# Fitting a minibinder to a phage transcriptional regulator

The surface this binder covers is a long helical stretch of the target, together with a neighboring patch of loops and strands. The target is a phage transcriptional regulator from Arsenophonus, possibly a single domain of it, and the binder is a helical miniprotein of 78 residues.

Target sequence: MQIQIKDIKCGDVFYAVKIDGEFPLFNKFIALSQPTEKQVKVKKYKNGYSTTLQSRWYILFDDYLSAKNYWIKNYLNKQITKTMEHVVYLQNQVKKLNNQDDLE

Starting binder: NKKTITLDDILQILEQVRDAVETNDDPEGAKKVARSALRILDNLPPDPKNEGAVKIAKSEAKSFLEKILEDFDGLEDQ

A model of the two together, with the target as the first chain:
């Protein structure tokens, strides 16, 4: 389920998807503090370093599947389409360079 | 009995990975498909007719798949 930052309690595990930006877009965090209205101290589960999460940069979820579905719908499909479009661009460049037998 | 990889093969691999991520509720299933795709990309030499373009496309597909795996790795330490 999507949650708001005020729903987080110190010690909660939650999922965060970046609204915009670069990979990694899909994160699992542990809350290290009570949140303020706009931010909460967190640590990435793997790295052990703490940082401050700004709520305006993320969509937050309390479960994996809700976060995954949001990530797939809003970011993964966009990124894979971009990559596939660049491969198609390469196919077209090969055709322009007189590659007569390469795509059957 | 595939001996080389083409640009069309790379597009199909990317589509298969997308489909696997969308259909697997468990991150381990999706990770397995992405890892398998990386192995195919690493093990099949490029079609010699388009070697340069295939090498570029392989590198970009590999970079994308590694980024997907990085996203899933943050979920694994449970």
């Amino acid at each position: 389920m999507q949650i708001q930052i005020k729903d987080i309690k110190c010690g909660d595990v939650f999922y965060a998807v970046k609204i915009d930006g670069e990979f990694p877009l899909f994160n699992k965090f542990i809350a290290l503090s009570q949140p303020t209205e706009k931010q909460v101290k967190v640590k990435k589960y793997k790295n052990g370093y703490s940082t401050t999460l700004q709520s305006r940069w993320y969509i937050l979820f309390d479960d994996y599947l809700s976060a995954k579905n949001y990530w797939i719908k809003n970011y993964l499909n966009k990124q894979i389409t971009k990559t596939m479009e660049h491969v198609v661009y390469l196919q077209n460049q090969v055709k322009k360079l007189n590659n007569q037998d390469d795509l059957e | 009995n595939k001996k080389t990889i083409t640009l069309d093969d790379i597009l199909q691999i990317l589509e298969q990975v997308r489909d696997a991520v969308e259909t697997n509720d468990d991150p381990e299933g999706a990770k397995k498909v992405a890892r398998s795709a990386l192995r195919i990309l690493d093990n099949l030499p490029p079609d010699p007719k388009n070697e340069g373009a295939v090498k570029i496309a392989k590198s970009e597909a590999k970079s994308f798949l590694e980024k997907i795996l990085e996203d899933f790795d943050g979920l694994e330490d449970q």

Structures and outcomes alike are computed rather than measured, so every verdict on binding is a prediction. Each mutant carries substitutions in the binder and is compared with the incumbent, the best design up to that point.

## 1. L7V, D25N and D73G

Q: What happens when L7V in helix 1, D25N in a loop and D73G in helix 3 arrive together?

A: The mutant ranks far lower. In the starting design, L7 rests against target V87, L90 and Q91, D25 lies against target L65, and D73 has no lasting partner. The mutant cannot be placed on the target with confidence, so its contacts are unknown and no single substitution can be blamed.

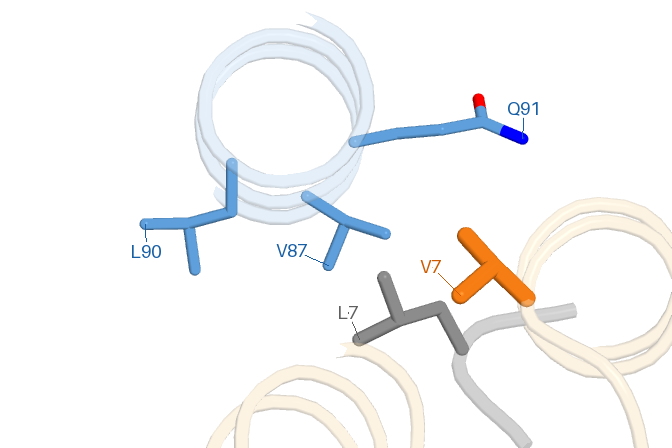
L7V beside target V87, L90 and Q91, with the old side chain gray, the new one orange and target residues blue. The close-ups each come from a single predicted structure, whose polar contacts are dashed; only those that persist from model to model count as bonds in the text.

## 2. A53G

Q: What does A53G, which removes a methyl group from helix 3, do?

A: It is predicted to destabilize the complex. Alanine grazes target L90 and V94, while glycine grazes only L90. Farther away, contacts are both gained and lost. Glycine's poor helix propensity may matter more than the small local change.

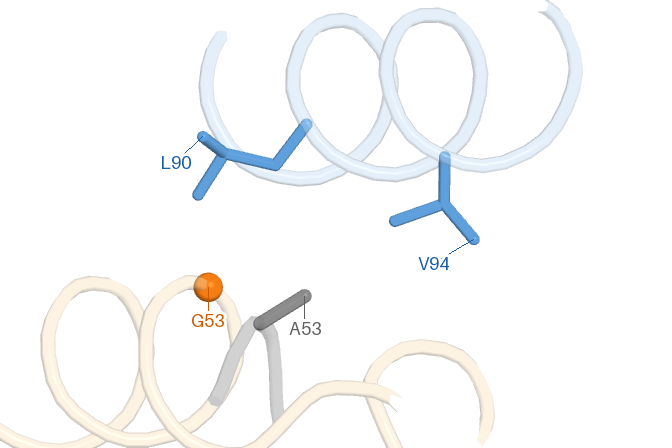
A53G with target L90 and V94.

## 3. E60W

Q: How does E60W, a large aromatic for an acid in helix 3, fare?

A: It is predicted to be tolerated, with no gain. Glutamate lies against target H86 and hydrogen-bonds to it. Tryptophan gives up the bond but spreads over H86, V87 and L90, so added nonpolar contact plausibly offsets the loss.

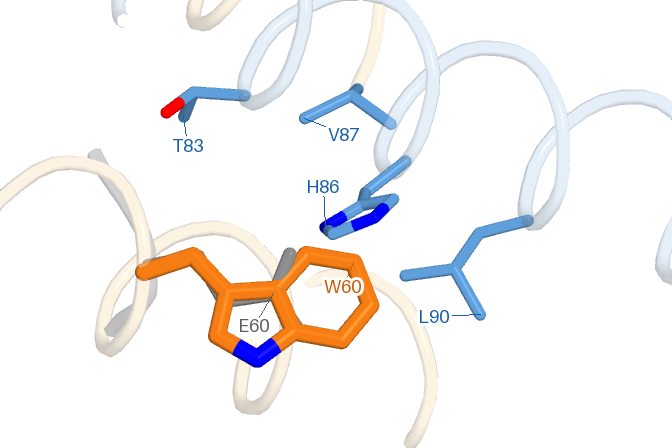
E60W with target T83, H86, V87 and L90.

## 4. L14F

Q: What follows from L14F in helix 1?

A: Predicted affinity is lower. Leucine fits against target I80 and M84, whereas phenylalanine meets I80 and T83. Binder D8 also loses its hydrogen bond to target Q91, and binder L11 leaves target V88. Despite some new contacts elsewhere, the ring seems to unsettle helix 1.

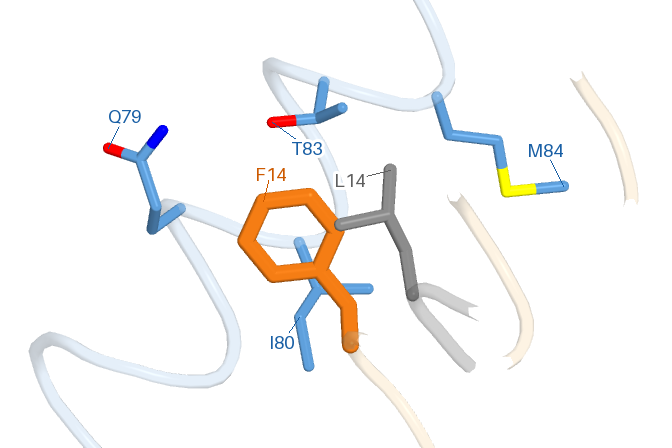
L14F with target Q79, I80, T83 and M84.

## 5. D8S

Q: Does D8S in helix 1 make a difference?

A: The ranking is essentially unchanged. Serine hydrogen-bonds to target Q91 just as aspartate does, which suggests that the negative charge is dispensable.

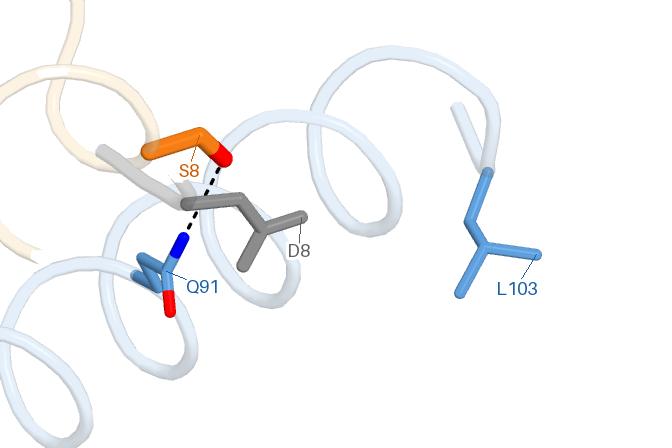
D8S with target Q91 and L103.

## 6. L7H

Q: What about L7H, alone, in helix 1?

A: This mutant is predicted to bind more weakly. Histidine reaches the same target residues as leucine, V87, L90 and Q91, but a polar ring probably suits this largely nonpolar patch less well. Other contacts slip too, including that of binder L14 with target I80.

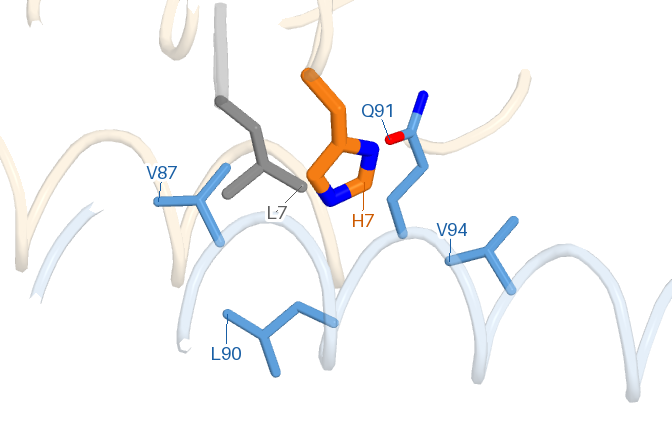
L7H with target V87, L90, Q91 and V94.

## 7. I10W

Q: How does the design respond to I10W in helix 1?

A: The substitution is predicted to be severely damaging. Isoleucine only brushes target V87, and with tryptophan no reliable binding arrangement emerges. One possibility is that the bulky ring disrupts the binder's own helix packing, but there are no contacts to test this against.

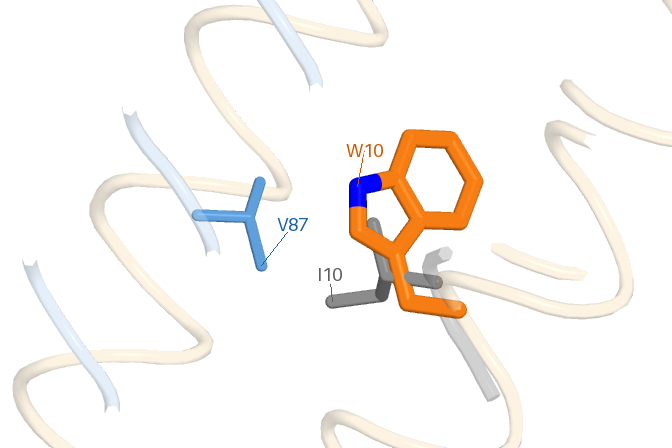
I10W, with the mutant overlaid on the earlier design's pose, beside target V87.

## 8. D25I

Q: What is the effect of D25I in the loop after helix 1?

A: Predicted affinity stays about level. Aspartate lies against target L65, while isoleucine instead hydrogen-bonds through its backbone to target K68. That bond needs no particular side chain, and the position appears permissive.

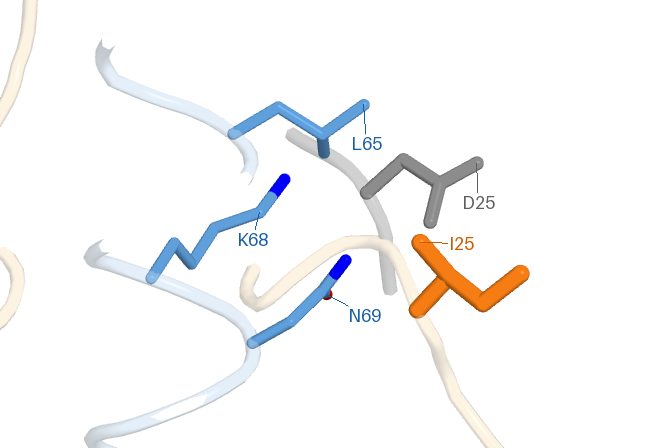
D25I with target L65, K68 and N69.

## 9. D71V

Q: What comes of D71V in helix 3?

A: It is predicted to stabilize the complex, and this mutant becomes the incumbent. Aspartate sits among target F23, P24, F26 and W71, hydrogen-bonding to W71 and the backbone of L25. Valine gives up those bonds and the F23 contact but stays against P24, F26 and W71. Binder E15 also gains contact with target M84.

Burying a charge means stripping away its water, and hydrogen bonds do not always repay that cost. A small hydrophobic side chain likely suits these aromatic surroundings better.

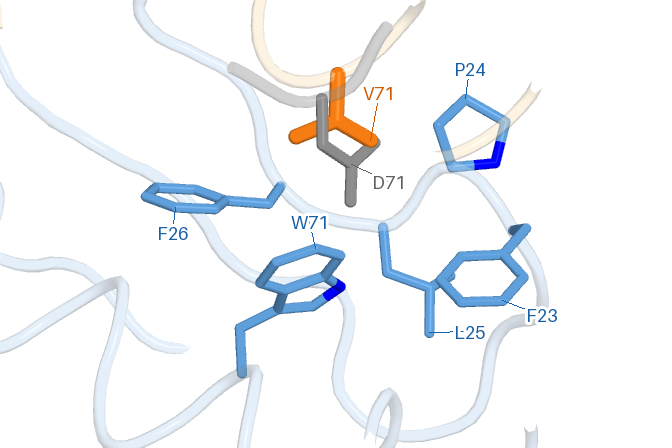
D71V with target F23, P24, L25, F26 and W71.

## 10. D73E

Q: With valine now at binder position 71, what does D73E in helix 3 do?

A: The mutant ranks about the same. Aspartate just skims target K46, and glutamate finds no steady partner, so there seems to be little at stake here.

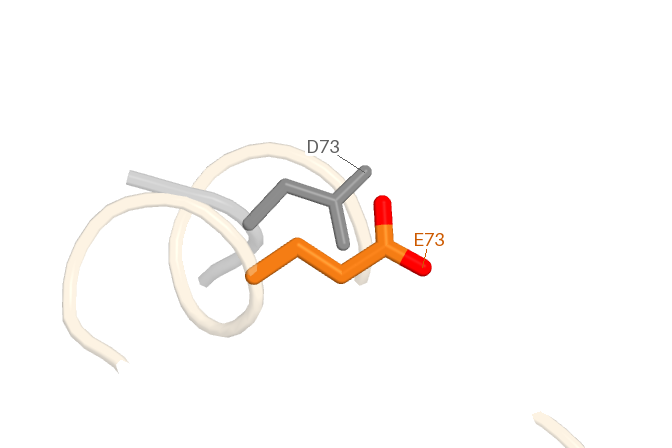
D73E, with no target residue near enough to be drawn.

## 11. L7F, D8I and D77I

Q: How do L7F and D8I in helix 1 fare alongside D77I in the tail?

A: Together they are predicted to be tolerated, and the incumbent stays. Phenylalanine keeps leucine's partners and extends to target V94. I8 loses the hydrogen bond to target Q91, and I77 loses the salt bridge that D77 makes with target K28 in the incumbent. Gains and losses may cancel, but they cannot be separated.

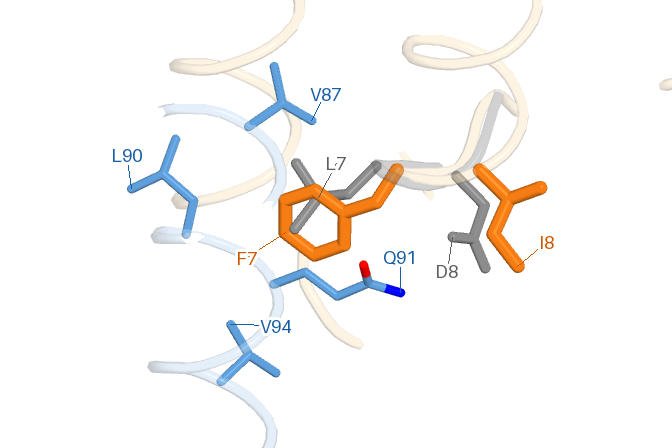
L7F and D8I with target V87, L90, Q91 and V94.

## 12. L75E

Q: What does L75E, near the end of helix 3, bring?

A: The mutant ranks lower. Leucine nestles among target Y15, F26, K28 and Y64. Glutamate keeps only Y64 of these and forms a salt bridge with target K68. The new charge pair apparently cannot replace the lost packing against aromatic rings.

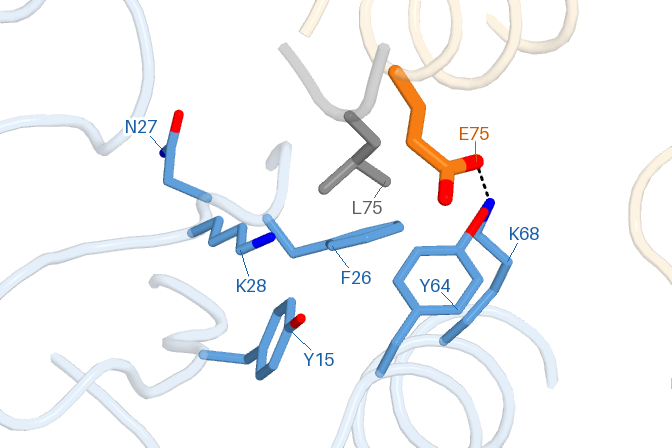
L75E with target Y15, F26, N27, K28, Y64 and K68.

## 13. L7N, E60Q and E70D

Q: What results from L7N in helix 1 combined with E60Q and E70D in helix 3?

A: Weaker binding is predicted. N7 loses target L90, Q60 preserves the hydrogen bond to target H86, and the shorter D70 no longer reaches target P24 as E70 does. A polar residue at position 7 is a reasonable suspect, given L7H, but this mutant does not isolate it.

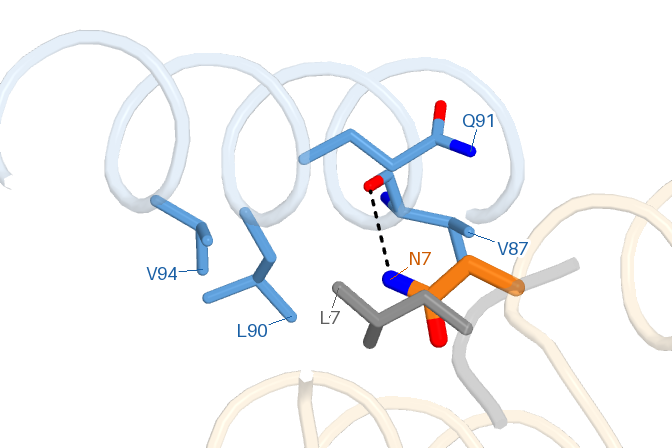
L7N with target V87, L90, Q91 and V94.

## 14. L11I

Q: How does L11I, a swap between isomers in helix 1, turn out?

A: It is predicted to be damaging. Leucine spans target M84, V87 and V88, whereas isoleucine holds only V87. The two are similarly hydrophobic, so shape is the likely cause: isoleucine branches closer to the backbone.

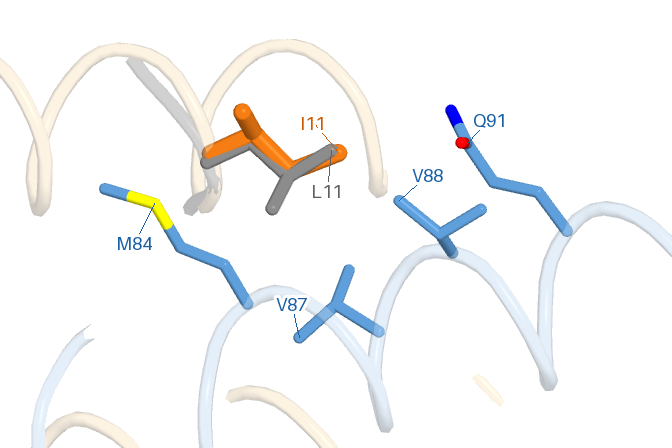
L11I with target M84, V87, V88 and Q91.

## 15. L11E

Q: And L11E, at the same position?

A: Predicted affinity again falls below the incumbent's. Glutamate makes only glancing contact with target M84 and Q91, and binder A57 loses target V87. Taken with L11I, this suggests the site needs both leucine's nonpolar character and its shape.

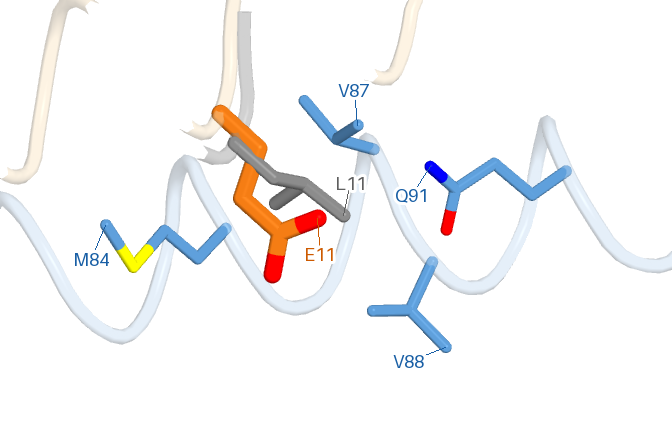
L11E with target M84, V87, V88 and Q91.

## 16. I10V

Q: Does I10V in helix 1 change anything?

A: The ranking holds roughly steady. Valine, like isoleucine, only brushes target V87. The position seems to accept a slightly smaller side chain, though not the bulk of tryptophan.

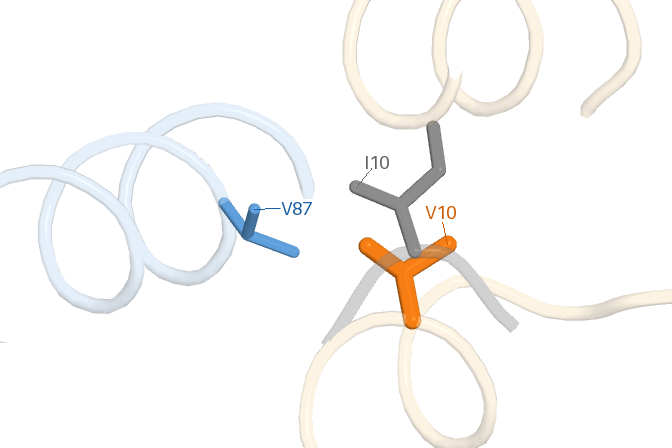
I10V with target V87.

## 17. V21I

Q: What does V21I, late in helix 1, do?

A: This mutant is predicted to bind more tightly and becomes the incumbent, retaining D71V. Both side chains lie against target I72 and L76, with a backbone hydrogen bond to target K68. Binder E22 gains its own backbone bond to K68, while binder D25 and L75 lose target L65 and Y64, respectively. The extra carbon may fill the site more snugly, though the contacts alone do not settle why.

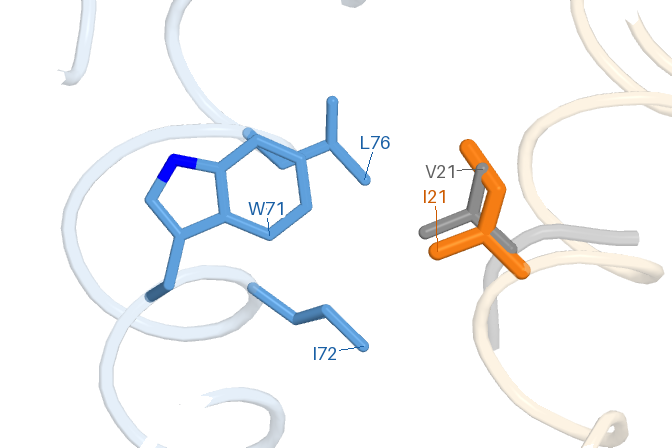
V21I with target W71, I72 and L76.

## 18. D8L

Q: What is the outcome of D8L in helix 1?

A: It is predicted to destabilize the complex. Leucine cannot keep the hydrogen bond to target Q91 and scarcely meets that residue, and binder L7 loses target L90. Since serine keeps both the bond and the ranking, the bond probably helps. D8I loses it without a net penalty, but its companion substitutions may compensate.

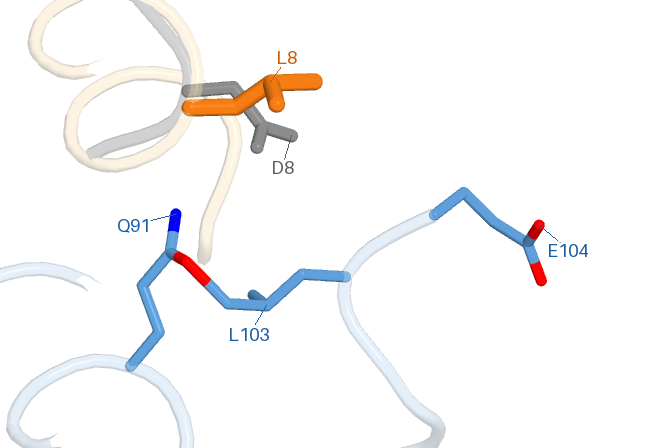
D8L with target Q91, L103 and E104.

## 19. N24S, K67R and G74N

Q: What happens with N24S in the loop after helix 1, plus K67R and G74N in helix 3?

A: The combination is predicted to be advantageous and becomes the incumbent. S24 keeps the backbone hydrogen bond to target K68. Where K67 simply lies against target F23, R67 also bonds to its backbone and reaches target L25. G74 hardly meets target K28, whereas N74 hydrogen-bonds to target N27, K44 and the backbone of F26. Binder E70 and V71 also settle against target L25. These added contacts plausibly explain the gain, but the credit belongs to the set.

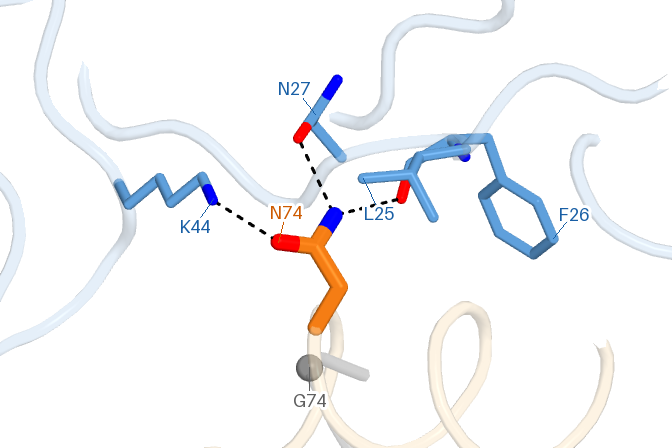
G74N with target L25, F26, N27 and K44.

## What this target wants

The best design overall carries V21I, N24S, K67R, D71V and G74N. It ranks far higher than the starting design, and its interface is modeled with confidence.

Final binder: NKKTITLDDILQILEQVRDAIETSDDPEGAKKVARSALRILDNLPPDPKNEGAVKIAKSEAKSFLERILEVFDNLEDQ

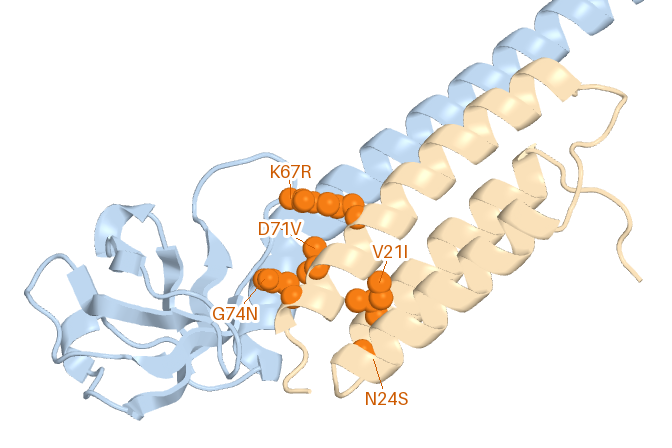
The whole final complex, with the target pale blue, the binder pale orange and side chains that differ from the start as orange spheres.

Along the target's helical face, the predictions favor well-fitted hydrophobic side chains: binder L7 against target V87 and L90, binder L11 against target M84, V87 and V88, binder L14 against target I80 and M84, and binder I21 against target I72 and L76. Binder F64, I68 and F72 also line the interface, but are untested.

At the target's aromatic patch around F26, Y64 and W71, they favor valine at binder position 71 and leucine at 75 over acidic residues. Polar groups appear useful where they have partners: aspartate or serine at binder position 8 for target Q91 and, as part of a combination, binder R67 and N74 for the target's loop and strands. Binder positions 25, 60 and 73 allow some latitude.

The predictions argue against polar residues at binder positions 7 and 11, isoleucine at 11, leucine at 8, large rings at 10 or 14, and glycine at 53.